User: A tyrosine sits on one strand of my target, the alpha/beta hydrolase fold-5 domain-containing protein from Reticulibacter mediterranei, facing a 70-residue minibinder.

The target sequence is MGGGMACEFVATHANVRGLLLYGTFPGCDLSRRKDLAVTLIYGTQDAVITPAMVTSARSKLPMQTRYVEISGGTHSFFGDYGPQDGDGQATISREEARLQILKASHVLFQQLEP

The starting binder is QRPLVALQFSVGGRPGAVFFEISPKDLGRISVEDVDEAFDRLREAMKGKGLEAFNTPRERIKEVVRLTNQ

Folding the sequences together gives this model.
């Protein structure tokens, strides 16, 4: 499902209780979803979805959103591609980034436990 | 209805999203099979668009689910 349509579903369906964003930002305005637990994970060396883009997207996310910055991480750490044209240079290992991504994702799932 | 969790990601500038059902039953959990099913649906929906790059987010979420279910 494309980014704009998936985001619109989240915006309009209260039964979506959590949103986990891997190296991306929403394609619509979710700022009114006061009951949505959101975690946005991004890398400082991501040159595809840059930290500046994430900063610009904060107004589209609810105030309780957690932003998890992976110092030294690139865009490719969220996908199956190796280094790609237009991405930055990593300063940490893929495994170190994996552990940070796991930790941040787990915190979100814990927030959603009954 | 049933609670959901959404994962949204971008791989090479191509957006993707999957939704996981959180059971309203006593378990209240997403299973590893639910994750695989959701990503299989995404793969089918993206078929013909040259996208096979979603294995990493799939494996990340499966790790989280295993940890959460311990």

Advisor: That is the target's Tyr22, met by the binder's first strand and second helix. All structures and binding effects here are computed, not measured, and may be mistaken. Replaced residues belong to the binder, and their contact partners to the target.

User: The first trial pairs L7E with E63L. Strand residue Leu7 rests against Leu20 and Tyr22, and helix residue Glu63 forms a salt bridge with Arg98. True or false: the pair would favor binding.

Advisor: False; it is predicted to disfavor binding. The binder docks differently, with Leu63 against Leu20 and Tyr22 and Glu7 lacking a stable partner. Losing either the hydrophobic contact or the salt bridge could be responsible.

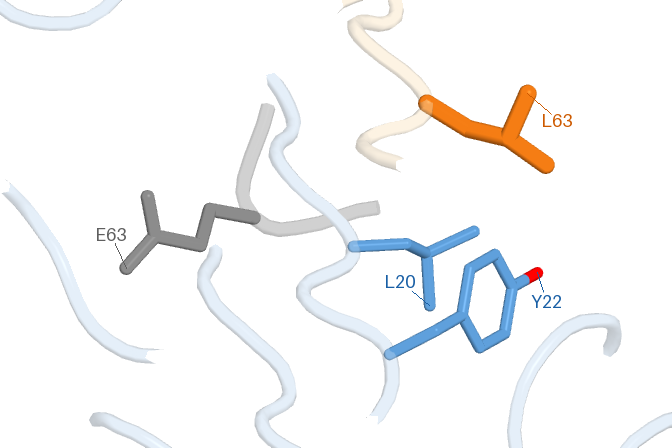
E63L near target Leu20 and Tyr22, with the old binder overlaid on the new pose, the old side chain gray, the new orange and target residues blue. Only one of the repeated predictions is pictured each time, with dashes for its possible hydrogen bonds; the text follows the consensus of the predictions, so the two can differ.

User: Loop residue Gly12 hydrogen-bonds to His75 through its backbone. Does G12D improve binding?

Advisor: No, it is predicted to be roughly neutral. Asp12 touches Tyr81 and makes a backbone hydrogen bond there instead, perhaps an even exchange. The starting design remains the current lead.

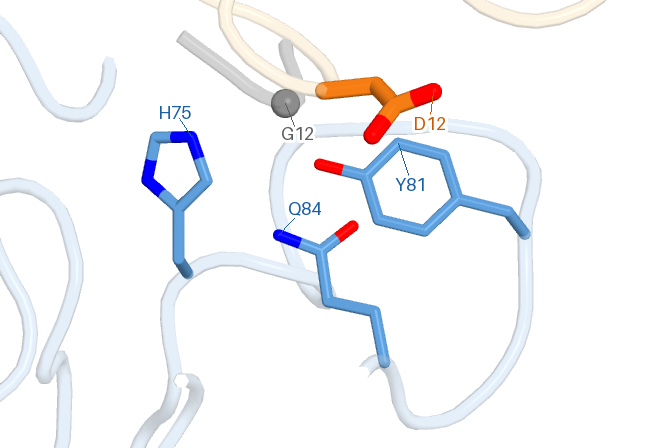
G12D with target His75, Tyr81 and Gln84.

User: Leu7 still meets Leu20 and Tyr22, and Glu63 meets Arg98. Tighter or looser after L7D with E63R?

Advisor: Much looser, by prediction, and no reliable pose emerges. Aspartate would bring charge to a hydrophobic patch, while arginine could repel Arg98.

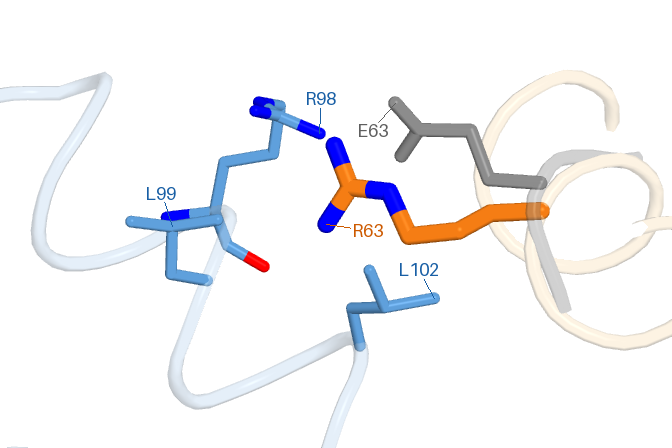
E63R overlaid on the earlier pose, with target Arg98, Leu99 and Leu102.

User: Gly12 bonds to His75, and Pro57 in the second helix touches Tyr22. Is the binder worse after G12A with P57A?

Advisor: Yes, it is predicted to bind worse. Ala12 touches Tyr81 and Ala57 still reaches Tyr22, but the binder's Ile61 loses that ring. G12D lost the same contact harmlessly, so the cause is unclear.

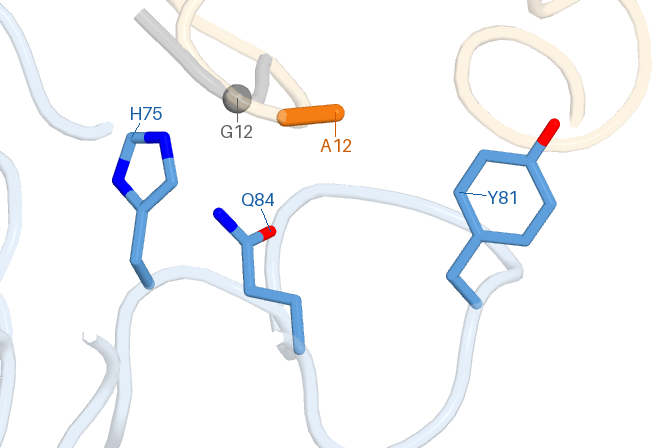
G12A with target His75, Tyr81 and Gln84.

User: Arg2, near the binder's N-terminus, makes a backbone hydrogen bond to Asn15. Evaluate R2K: better, worse or equivalent?

Advisor: Equivalent in the prediction. Lys2 keeps both the bond and the positive charge, so little seems to change.

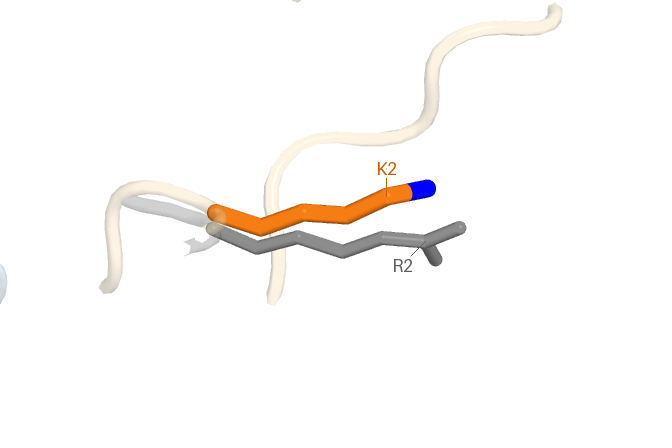
R2K, with no target residue near enough to draw.

User: Ile22, on the binder's second strand, has no lasting contact, while Pro57 touches target Tyr22. Assume I22E and P57R are introduced. Is binding predicted to drop?

Advisor: Yes, sharply, with no dependable pose. Arginine may fit poorly beside the ring, or glutamate may disturb the binder's own core.

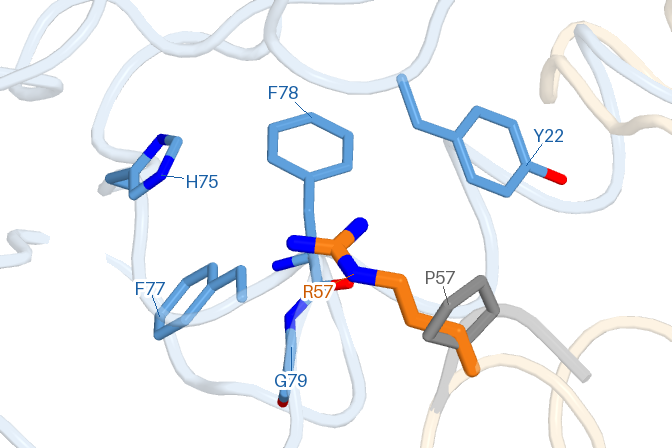
P57R overlaid on the earlier pose, with target Tyr22, His75, Phe77, Phe78 and Gly79.

User: Strand residue Val5 contacts Gly18, Phe109 and Leu112, and Gly12 bonds to His75. True or false: V5E with G12I would favor binding.

Advisor: False; weaker binding is expected. The pose shifts, Glu5 finds no stable partner, Ile12 only grazes Gly2 and Gly3, and backbone bonds to Asn15 disappear. A charge probably suits Val5's hydrophobic surroundings poorly, though Ile12 may contribute.

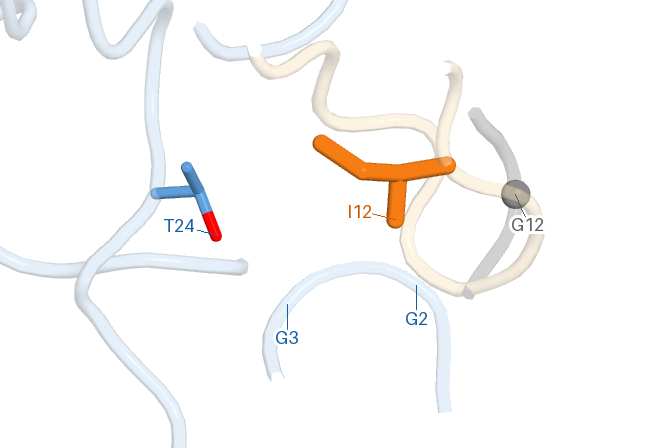
G12I with target Gly2, Gly3 and Thr24, the old binder overlaid on the new pose.

User: Loop residue Pro24 has no regular contact with the target. Does P24E improve binding?

Advisor: Yes, the predicted gain is large, and this becomes the current lead. Glu24 merely brushes Pro114, which hardly explains it. The pose shifts, bringing binder Ile22 onto Phe109 and binder Leu27 onto Leu112 while some first-strand contacts go. Removing proline may let the loop settle differently.

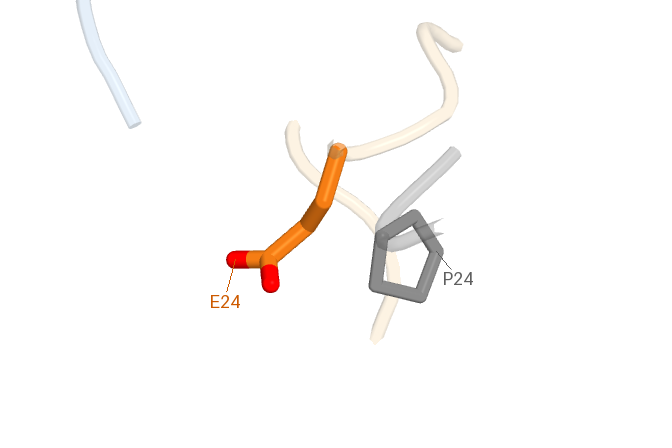
P24E, with no target residue near enough to draw.

User: In this pose, second-strand Pro15 touches Gly2 and Gly3, and Pro57 has no steady partner. Tighter or looser after P15T with P57I?

Advisor: Tighter, as modelled, and both join the current lead. The pose shifts again: Thr15 loses touch with the target, Ile57 lies against Tyr22, and binder Gln8 gains a hydrogen bond to the Phe25 backbone. Isoleucine plausibly covers the ring well, but neither replacement is tested alone.

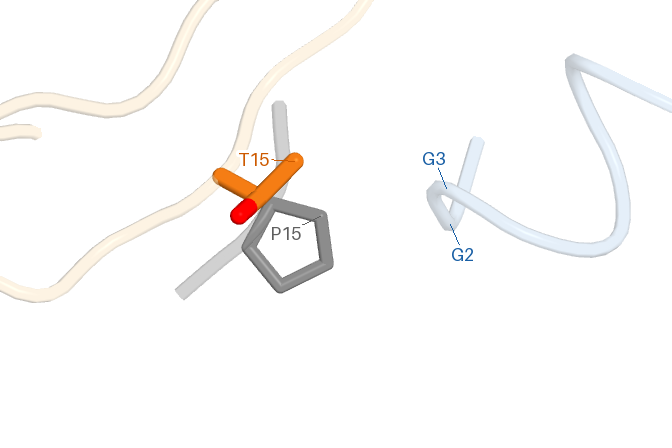
P15T with target Gly2 and Gly3.

User: The binder's first-strand Phe9 and its Ile57 both touch Tyr22, and helix residue Thr68 meets Phe109 and Glu113. Is it a worse binder after F9Q, I57F and T68I?

Advisor: Yes, it is predicted to bind far worse, with no trustworthy pose. Changing two of Tyr22's partners at once may spoil the fit, though T68I cannot be excluded.

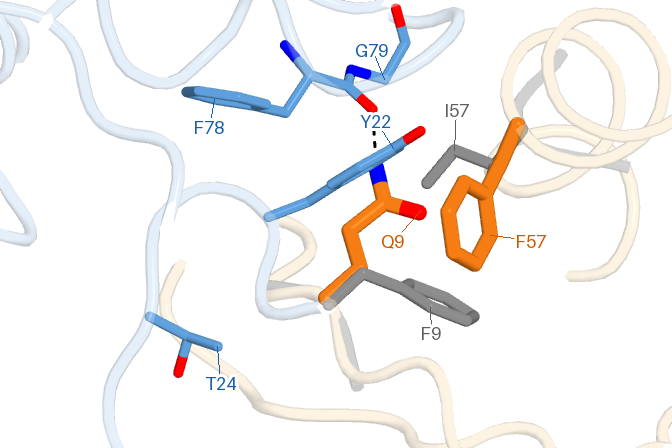
F9Q and I57F with target Tyr22, Thr24, Phe78 and Gly79.

User: Along the first strand, Pro3 skims Asn15 and Arg17. Leu4 pairs its backbone with both and touches target Phe9 and Val16. Ser10 makes backbone bonds to Tyr22 and His75. Evaluate P3E, L4Y and S10N together.

Advisor: A better binder, by prediction, so all three enter the current lead. Glu3 forms a salt bridge with Arg17. Tyr4 keeps the backbone pairing and Val16, but loses target Phe9. Asn10 keeps its backbone bonds and adds a side-chain hydrogen bond to His75. The new polar contacts may explain the gain, though their shares are unknown.

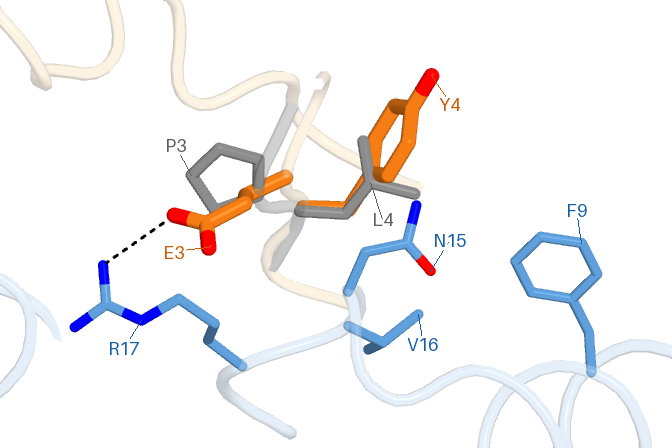
L4Y and P3E with target Phe9, Asn15, Val16 and Arg17.

User: Glu3 now bridges to Arg17. In the loops, Ile30 touches Phe109 and Gly50 has no lasting contact. Assume E3R, I30V and G50Y are introduced. Is binding predicted to drop?

Advisor: Yes, steeply. Arg3 stays beside Arg17 without the salt bridge, Val30 keeps Phe109, and Tyr50 reaches Tyr81. Adjacent positive charges could hurt, but this trial cannot separate the three.

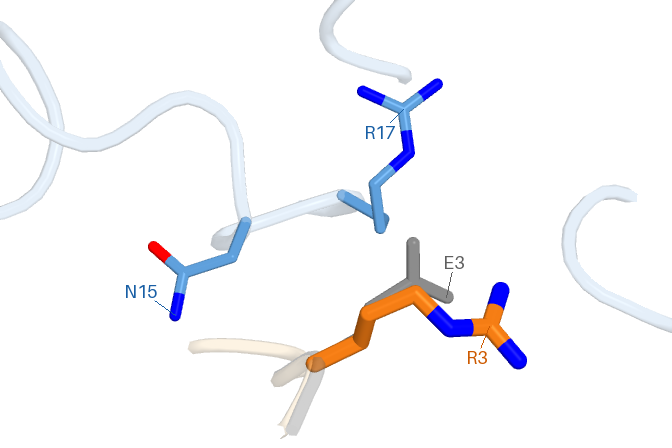
E3R with target Asn15 and Arg17.

User: The binder's Phe9 leans on Tyr22. True or false: F9W would favor binding.

Advisor: False; it is predicted to disfavor binding strongly. Trp9 only grazes Tyr22 and Thr24, and neighboring binder Gln8 loses its hydrogen bond to Thr24. The larger ring probably fits this space poorly.

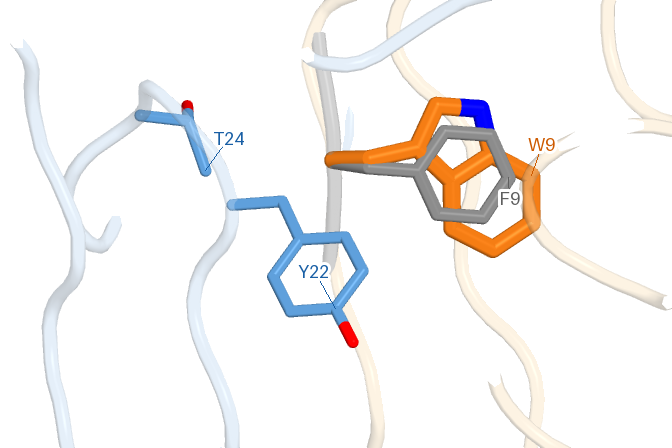
F9W with target Tyr22 and Thr24.

User: Leu7 touches Leu20 and Tyr22, binder Phe9 touches Tyr22, and loop residue Gly28 skims Pro114. Does combining L7K, F9V and G28H improve binding?

Advisor: No, predicted binding is much worse, and no pose is convincing. A charge at 7 and a smaller side chain at 9 could strip hydrophobic cover from Tyr22; His28's role is unknown.

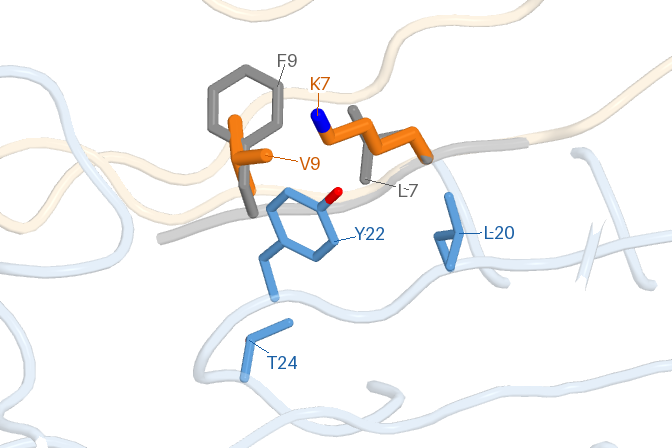
L7K and F9V with target Leu20, Tyr22 and Thr24.

User: Glu3 pairs with Arg17, and Thr68 sits against Phe109 and Glu113. Tighter or looser after E3Q with T68D?

Advisor: Far looser, in the model. Gln3 touches Asn15 and Arg17 but cannot form a salt bridge. Asp68 moves to His106, possibly repelled by Glu113, and binder Gln8 loses its bonds to Thr24 and Phe25. Either replacement could be costly.

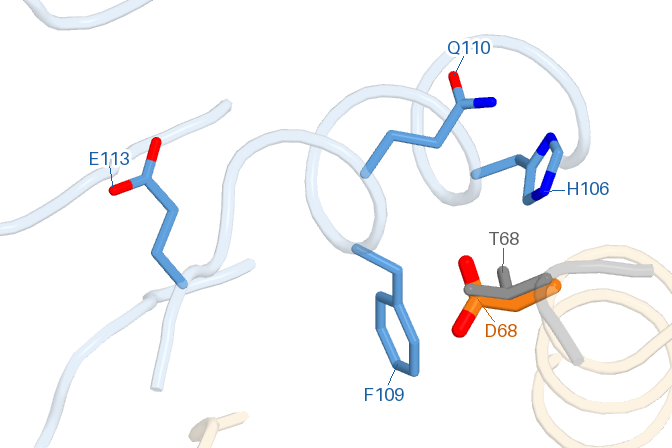
T68D with target His106, Phe109, Gln110 and Glu113.

User: Gly50 has no stable partner, while helix residue Arg60 hydrogen-bonds to the Phe77 and Phe78 backbones and touches Arg98. Is the binder worse after G50Y with R60D?

Advisor: Yes, it is expected to bind far worse. Tyr50 meets Tyr81, and Asp60 trades those hydrogen bonds for salt bridges with Arg94 and Arg98. The trade might be poor, but G50Y also appeared in an earlier steep drop.

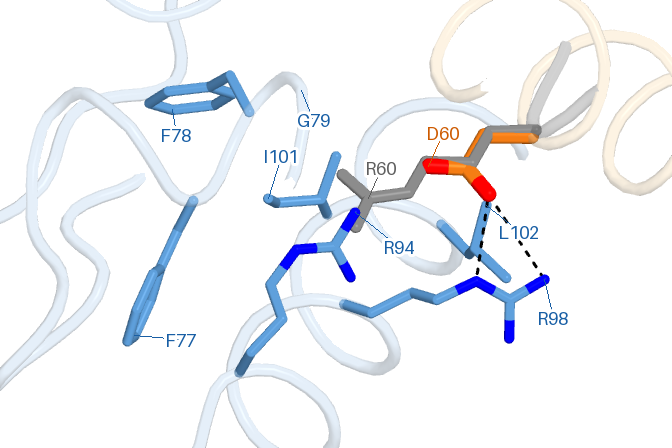
R60D with target Phe77, Phe78, Arg94 and Arg98 among its neighbors.

User: Neither second-strand Gly16 nor first-helix Glu37 holds a contact with the target. Evaluate G16L with E37R.

Advisor: Equivalent, as computed, so the current lead stays. Leu16 brushes Met1, and Arg37 remains without a partner. Binder Phe9 loses Tyr22 and binder Val11 loses Phe78, perhaps offset by new backbone bonds to Gly3 and Gln84.

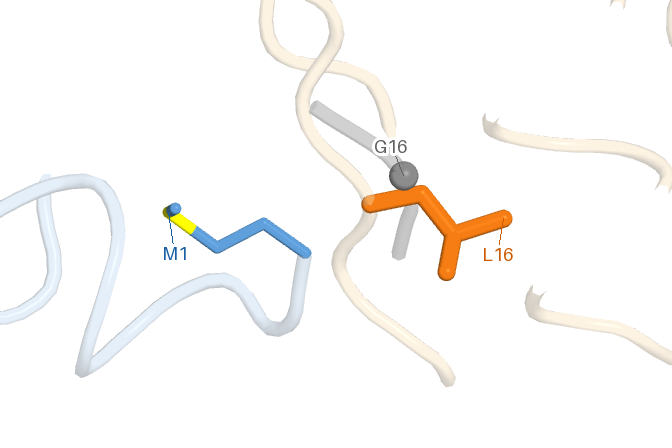
G16L with target Met1.

User: Gly50 still has no regular contact. Assume G50Y alone is introduced. Is binding predicted to drop?

Advisor: Yes, by a lot. Tyr50 reaches Tyr81, while binder Phe9 and Val11 lose their partners. The previous trial tolerated those losses, so contacts alone do not explain this; the loop may need glycine's flexibility. G50Y could account for both earlier drops involving it, leaving E3R, I30V and R60D unjudged.

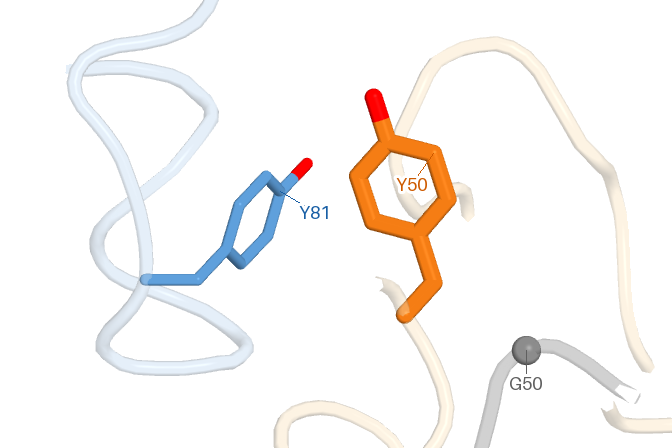
G50Y with target Tyr81, the old binder overlaid on the new pose.

User: Which design is best overall, and what does this target want?

Advisor: The best carries P3E, L4Y, S10N, P15T, P24E and P57I. It is predicted to bind far better than the start, with a confidently modelled interface.

Its sequence is QREYVALQFNVGGRTGAVFFEISEKDLGRISVEDVDEAFDRLREAMKGKGLEAFNTIRERIKEVVRLTNQ

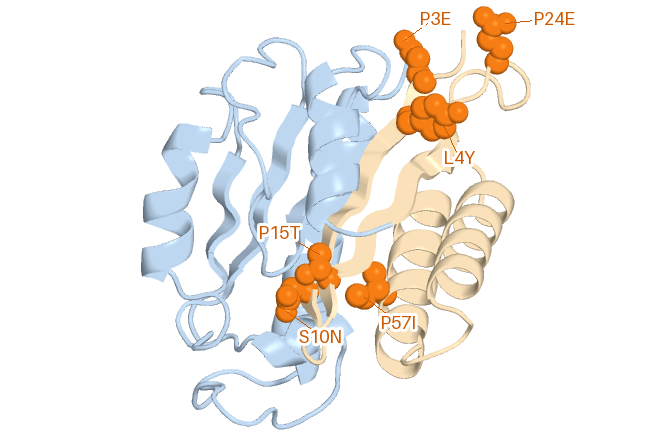
The whole final complex, with the target pale blue, the binder pale orange and side chains that differ from the start as orange spheres.

The predictions favor a binder strand pairing its backbone along the target from Asn15 to Tyr22, with hydrophobic cover on Tyr22 from binder Leu7, Phe9, Ile57 and Ile61. Binder Val5 meets Leu112, and binder Val64 and Leu67 lie along the helix bearing Leu102 and His106.

Around that core, the best design sets complementary polar groups: Glu3 against target Arg17, Gln8 at target Thr24, Asn10 at target His75 and Glu63 against target Arg98. Support for these comes from contacts and combined replacements. The clearest single gain is glutamate in place of proline at binder position 24, probably an indirect effect.

The predictions argue against tryptophan at binder position 9 and tyrosine at 50 and, less directly, against charges at 5, 7, 57 and 68. They favor preserving the fit around the target's Tyr22 over adding bulk to reach new contacts.